The target is an ester cyclase from Alphaproteobacteria: MKLDHHTKKKVHFMDAIITGSDATQAARLDSLRRFYAAFSTGDAAELDEALTADWDEEPRNQGQDPGREPMKQFIAGVRQALPDLTIEIKEVVFGDQKVAVRAEMRGTHTADFFGVPATGRPYAIRLHEFHSFEGSQIAYTWHLEDWFGFLSQIGAWPVAPGGDEA

The starting binder is a nanobody (VHH): EVQLVESGGGLVQPGGSLRLSCTASGMISIINIMGWYRQAPGNQRELAATISWIGHKKYADSVKGRFTISRDKNTVYLQMNSLKPEDTAVYYCHLAQFLGPLNSVDYWGQGTQVTVSS

Co-folded model of the target and the binder:
Amino acid sequence: MKLDHHTKKKVHFMDAIITGSDATQAARLDSLRRFYAAFSTGDAAELDEALTADWDEEPRNQGQDPGREPMKQFIAGVRQALPDLTIEIKEVVFGDQKVAVRAEMRGTHTADFFGVPATGRPYAIRLHEFHSFEGSQIAYTWHLEDWFGFLSQIGAWPVAPGGDEA
Amino acid sequence: EVQLVESGGGLVQPGGSLRLSCTASGMISIINIMGWYRQAPGNQRELAATISWIGHKKYADSVKGRFTISRDKNTVYLQMNSLKPEDTAVYYCHLAQFLGPLNSVDYWGQGTQVTVSS
């Protein structure tokens, strides 16, 4: 009996570990994917689906107004500074009122960032975030980025004592 | 509140030397750039030298080889050697501190006069 030539449908695996999901969470998961994809692609139209109009975050960037539209401008600035940046969702945990996301941000340091001229070094840092929702849209985000990890990986931290003085 | 206190300006002869210092006080971020800008009468303020929190230095072409910038934490120094009449200007201490990856706030000193005249 020869091996069955039956073509198996290509199984589309999820990229992330998903915990606590049910049928009502599929639309929320899509919103999370769109939110992080906006950073990876620069396609700010993704935020119209992903975020409520009055979306807010903690912490806010200093001087930034709350809302979906100001976040589009922030993403444009990030893409200009880090044009090959991508964000990969690693894990999503659905709770009753909050959703936790473990993600990774990667790219190459090719322009001024934190006042550090381009080093050409790669980076991969952790993002740990919580979101709340109104319906299927993200309404609020608590976020933390491993910026010390970023600075360490590009060689900007730690600074050698006295080593750069003339 | 952030304050910048400058010292070290004055009158010198061509070929002379001066050392400027500036100390930043208040809530100062570790991630910052400090330096010196100068403004001659009738001109725009221009960069003379800067040094970042990682020790990266920049100099205007007109001062390379004659000026040396250095820092110790929140104090920046500008050693000015082989001074020329065209170096005559008000020298302003500058601090750009980063409160986020894309956001900086600029602070300026009151300025100190440097005059190079025979």

Residues are numbered sequentially along each chain, without an antibody numbering scheme. The site combines a target loop spanning Asp112 to Pro117, helical residues such as Val78 and Trp147, and further loops bearing Gln62 and Trp157. The nanobody's Trp53, in CDR2, and Pro101, in CDR3, both hydrogen-bond to the backbone of target Phe114 amid largely hydrophobic packing.

All structures and binding effects here are predicted by computation, with no input from experiment. Each mutant is compared with the parent, the best design so far.

## Mutant 1: S104T

S104T, in CDR3, is predicted to be beneficial and becomes the parent. Serine has no steady contact and threonine only grazes target Gln62, while binder Leu102 loses target Gly77. These contacts do not explain the gain.

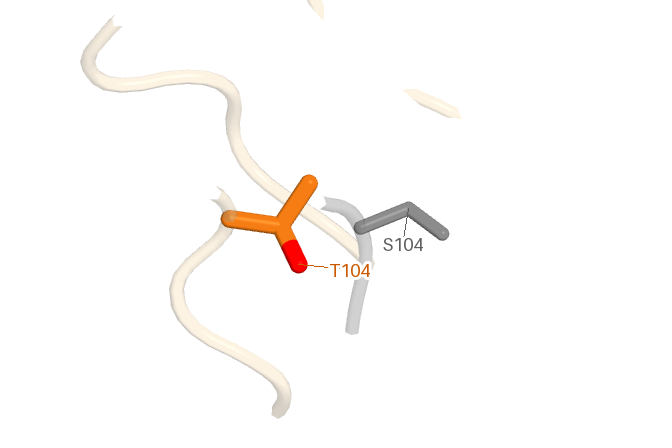
S104T, with no target residue near enough to draw; close-ups show old side chains in gray, new ones in orange and target residues in blue. In every panel, a dashed line is a polar contact in that particular model; a bond that most other predictions lack is treated as absent in the text.

## Mutant 2: I31V

The CDR1 mutation I31V is predicted to be neutral and is not kept. Valine packs against target Phe114 as isoleucine does, so the extra methyl group seems dispensable.

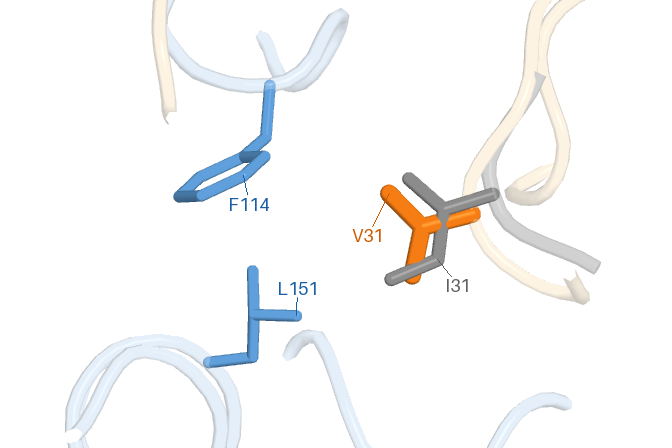
I31V beside target Phe114 and Leu151.

## Mutant 3: P101L/L102V

The calculation disfavors P101L/L102V, in CDR3. In the parent, Pro101 rests against target Phe113, Phe114 and Trp147, and Leu102 against Phe74, Val78 and Phe113. The mutant cannot be placed reliably, so its contacts are unknown, and either mutation could be responsible.

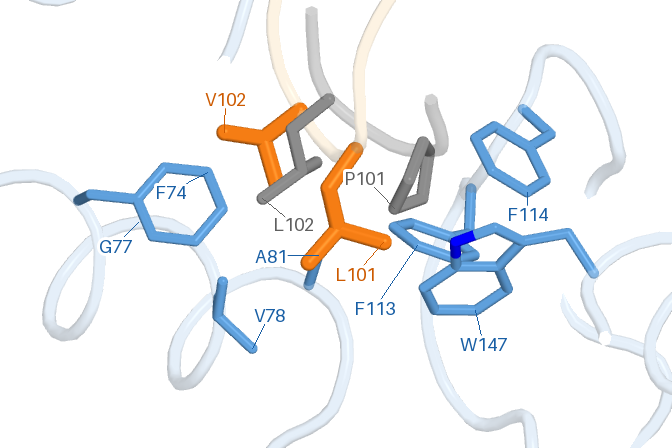
P101L/L102V with target Phe74, Val78, Phe113, Phe114 and Trp147.

## Mutant 4: F98Y

F98Y, in CDR3, is predicted to be harmless, and the parent stays. Tyrosine preserves the ring's packing on target Phe114 and Gly115 and adds a hydrogen bond to the Gly115 backbone. That bond may only repay the cost of taking a hydroxyl out of water.

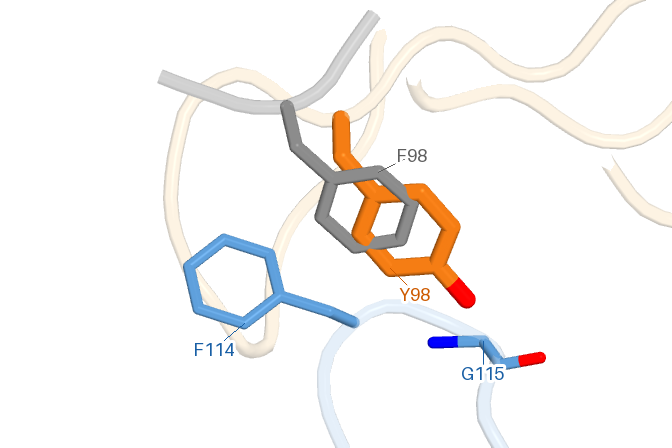
F98Y next to target Phe114 and Gly115.

## Mutant 5: G100N/L102R

The CDR3 pair G100N/L102R is predicted to diminish binding. Gly100 only brushes target Phe114, whereas Leu102 occupies a hydrophobic patch. A charged arginine would plausibly suit that patch poorly, but no trustworthy pose emerges, and losing glycine's flexibility could also matter.

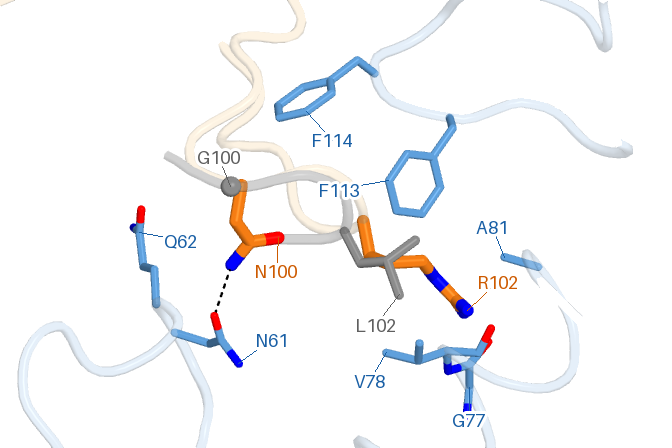
G100N/L102R with target Asn61, Gln62, Val78, Phe113 and Phe114.

## Mutant 6: G55N/L102S

G55N/L102S is predicted to be deleterious. In CDR2, Asn55 packs on target Gly163, where glycine skims Asp164. In CDR3, Ser102 keeps target Phe74 but loses Val78 and Phe113, and neighboring Pro101 loses its backbone hydrogen bond. The small, polar serine is the likelier cause, though it is not tested alone.

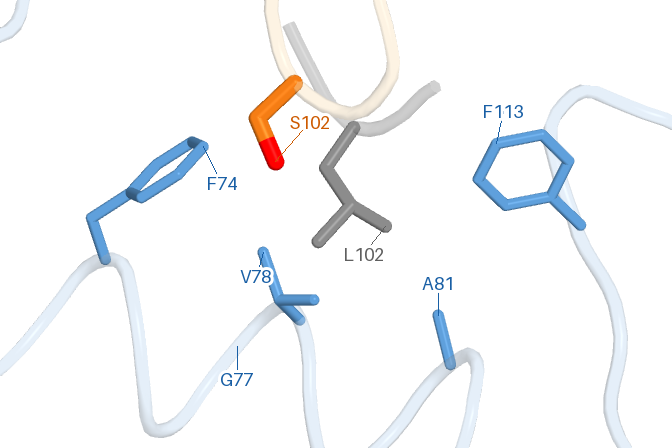
L102S facing target Phe74, Val78 and Phe113.

## Mutant 7: I54T/F98Y

I54T/F98Y is neutral in the calculation and is set aside. In CDR2, Thr54 trades isoleucine's packing on target Val116 for glancing contacts, while Tyr98 again bonds to the Gly115 backbone. Since F98Y alone is also neutral, position 54 appears tolerant.

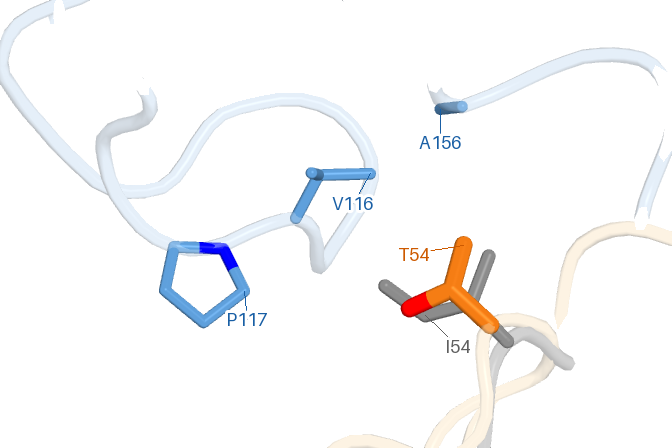
I54T near target Val116, Pro117 and Ala156.

## Mutant 8: I54V

On its own, I54V is predicted to leave binding about the same, so the parent is retained. The shorter valine only skims target Val116 and nearby residues, again suggesting that close packing here matters little.

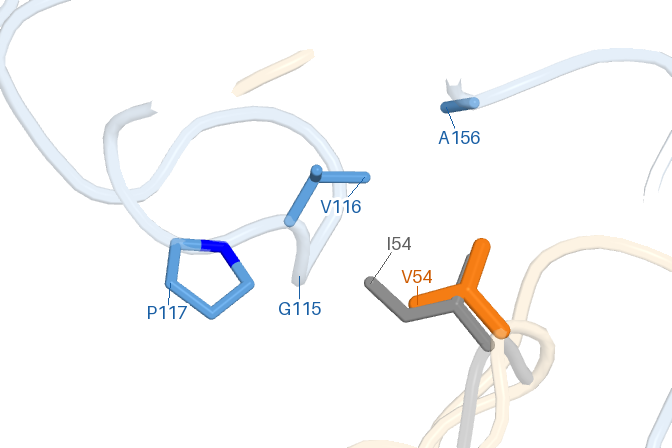
I54V with target Gly115, Val116, Pro117 and Ala156.

## Mutant 9: V105L

V105L, in CDR3, is predicted to be neutral and is dropped. Leucine reaches far enough to pack on target Gln62, which valine hardly touches, but more hydrocarbon against this polar residue apparently offers little.

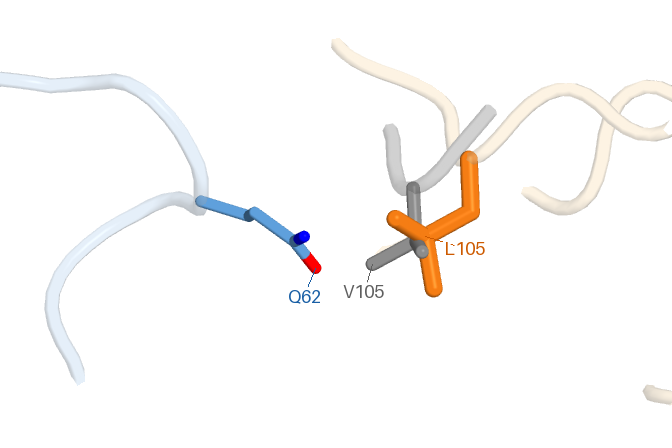
V105L beside target Gln62.

## Mutant 10: L102F

L102F is predicted to boost binding and becomes the parent. Phenylalanine keeps leucine's contacts with target Phe74, Val78 and Phe113 and adds Ala81 and Trp147. Its broad ring probably fills this aromatic-rich patch better.

Nearby contacts shift too. Binder Ile33 and Ser52 engage target Gly115, the serine through a hydrogen bond to its backbone, while Phe98 leaves Gly115 and Pro101 loses its backbone bond to Phe114.

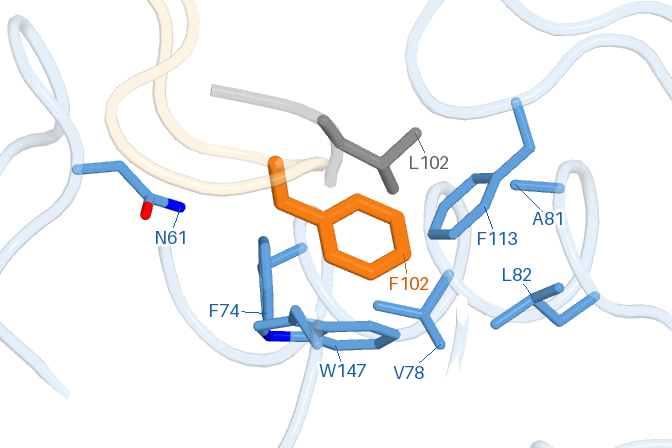
L102F among target Phe74, Val78, Ala81, Phe113 and Trp147.

## Mutant 11: I30Y/I54V

The calculation favors I30Y/I54V, and both mutations are carried forward. In CDR1, Ile30 has no steady contact in the parent, whereas the larger Tyr30 packs on target Trp157 and Val159. Val54 keeps isoleucine's contact with Val116. Because I54V is neutral on an earlier parent, the tyrosine probably supplies the gain.

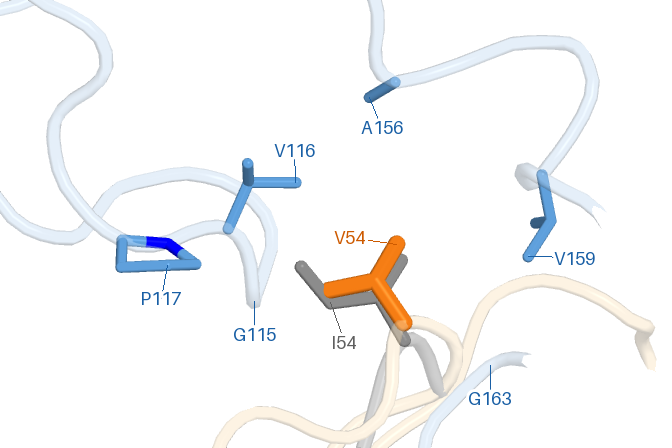
I54V with target Val116, Pro117, Ala156 and Val159.

## Mutant 12: I33Y/K57L

I33Y/K57L is predicted to be harmful. In CDR1, Tyr33 loses isoleucine's packing on target Gly115; in CDR2, neither lysine nor leucine at 57 makes steady contact. Binder Trp53, Leu99 and Phe102 also shed contacts, despite gains at Phe98 and Thr104. The bulky tyrosine may unsettle the fit, but its effect is not isolated.

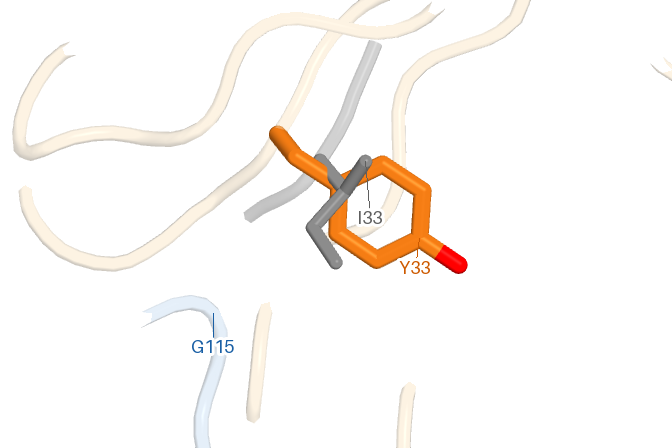
I33Y near target Gly115.

## Mutant 13: S52H/P101L

S52H/P101L is predicted to diminish binding sharply. It replaces the small CDR2 serine that bonds to target Gly115 and the proline nestled against Phe113, Phe114 and Trp147. Larger side chains may crowd either spot, although the pose is too uncertain to tell.

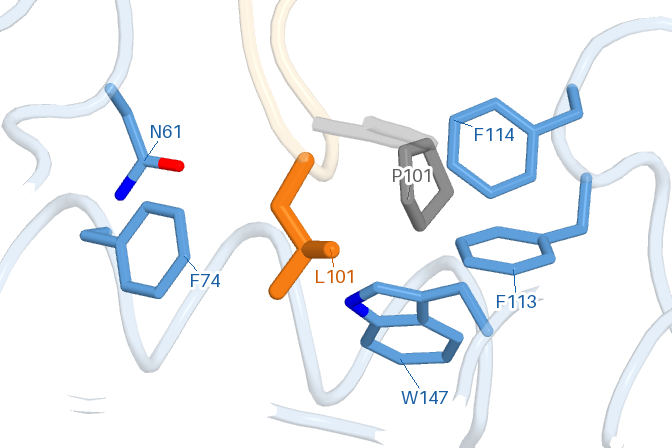
P101L with target Phe113, Phe114 and Trp147.

## Mutant 14: G100T/N103D

G100T/N103D, in CDR3, is predicted to be helpful and becomes the parent. Thr100 brushes target Trp147 as well as Phe114, which glycine already grazes. Asp103 keeps asparagine's packing on Asn61 and hydrogen bond to the Gln62 backbone, and now packs on Gln62 too. Binder Phe98 regains Gly115, while Val105 loses Gln62. A stiffer loop or a closer polar fit could explain the gain, but neither mutation is tested separately.

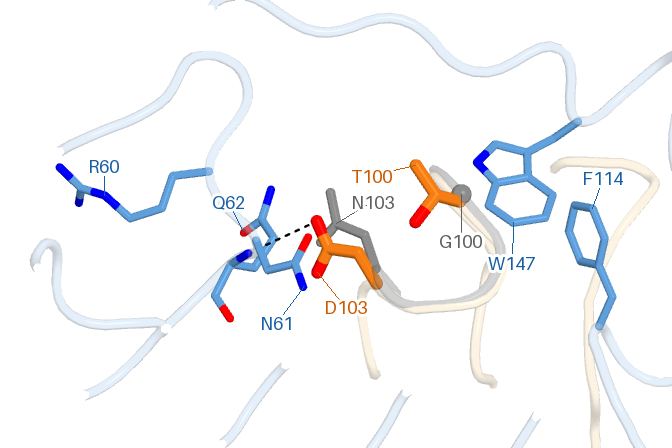
G100T/N103D with target Arg60, Asn61, Gln62, Phe114 and Trp147.

## Mutant 15: L99S

L99S, in CDR3, is disfavored by the calculation. Leucine packs on target Gln62, whereas serine makes no lasting contact. Reach seems to matter more here than matching glutamine's polarity.

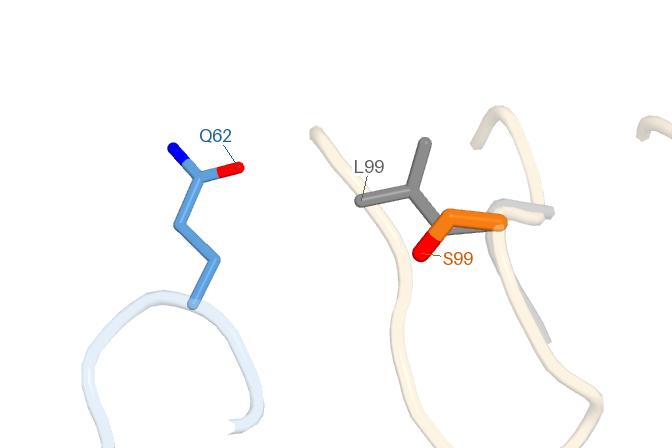
L99S beside target Gln62.

## Mutant 16: F98Y/P101Y

F98Y/P101Y is predicted to be strongly deleterious. Tyr98 keeps target Phe114 but loses Gly115. Tyr101 abandons proline's partners, Phe113, Phe114 and Trp147, for Asn61, Phe74, His143 and Glu145. Binder Phe102 and Asp103 lose their hydrogen bonds to target Asn61 and Gln62, suggesting a displaced CDR3.

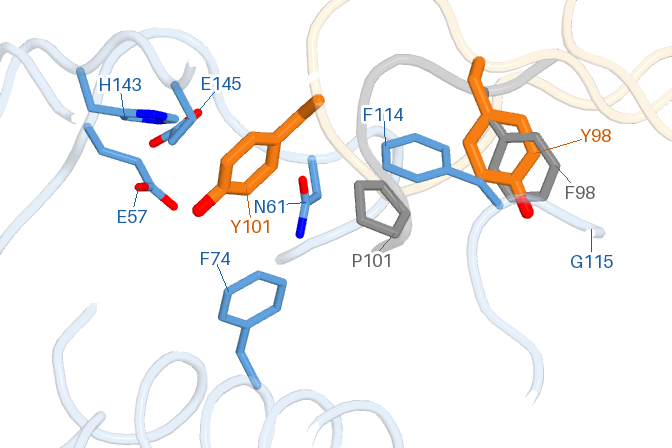
F98Y/P101Y with the old binder overlaid on the new pose, near target Asn61, Phe114, Gly115, His143 and Glu145.

## Mutant 17: P101Y

P101Y alone is also predicted to be very harmful, so the preceding loss does not require F98Y. Tyrosine again leaves proline's aromatic partners for target Asn61, His143 and Glu145, and binder Phe102 loses its backbone bond to Asn61. A new salt bridge from binder Lys57 to target Glu165 does not compensate. Proline's compact ring probably both fits the space and shapes the loop.

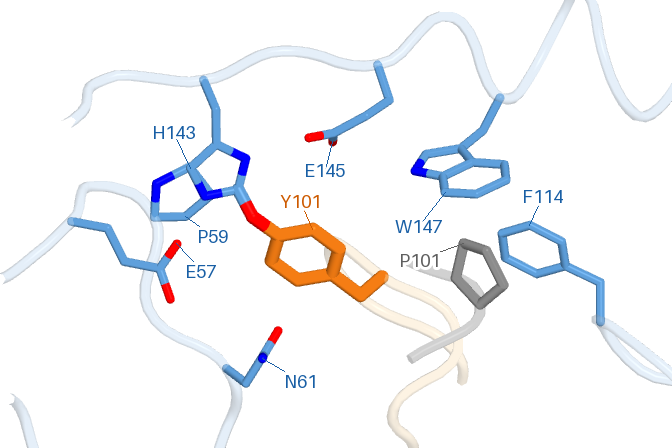
P101Y with target Asn61, Phe114, His143, Glu145 and Trp147.

## What the predictions favor

The best design is mutant 14, which carries I30Y/I54V/G100T/L102F/N103D/S104T. It has a confidently modelled interface and is predicted to bind far better than the starting nanobody.

Its sequence is: EVQLVESGGGLVQPGGSLRLSCTASGMISYINIMGWYRQAPGNQRELAATISWVGHKKYADSVKGRFTISRDKNTVYLQMNSLKPEDTAVYYCHLAQFLTPFDTVDYWGQGTQVTVSS

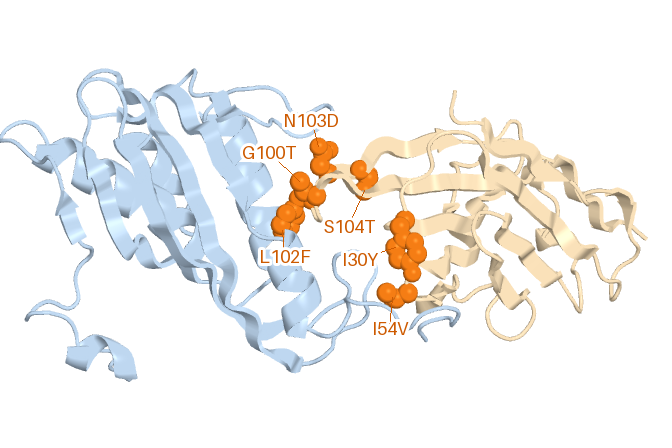
The final complex, with the target pale blue, the binder pale orange and side chains that differ from the start as orange spheres.

The predictions favor a hydrophobic CDR3 tip: proline at binder position 101 against target Phe113, Phe114 and Trp147, and phenylalanine at 102 against Phe74, Val78, Phe113 and Trp147. Beside them, Leu99 and Asp103 meet target Gln62. Thr100 and Thr104 belong to favored mutants, though their roles are unclear.

The nanobody's Tyr30 and Trp53 provide aromatic cover for target Trp157 and Val159. Ile33, Ser52 and Phe98 meet target Gly115, while His56 and Lys58 offer a hydrogen bond and a salt bridge to Asp112. Trp53, His56 and Lys58 are never varied, so their importance is inferred from contacts alone. Binder positions 31, 54, 98 and 105 tolerate conservative changes.

The calculations argue against replacing Pro101 with a bulky residue or shortening Leu99 to serine. Less directly, from double mutants, they warn against small or charged side chains at 102 and larger ones at 33 and 52.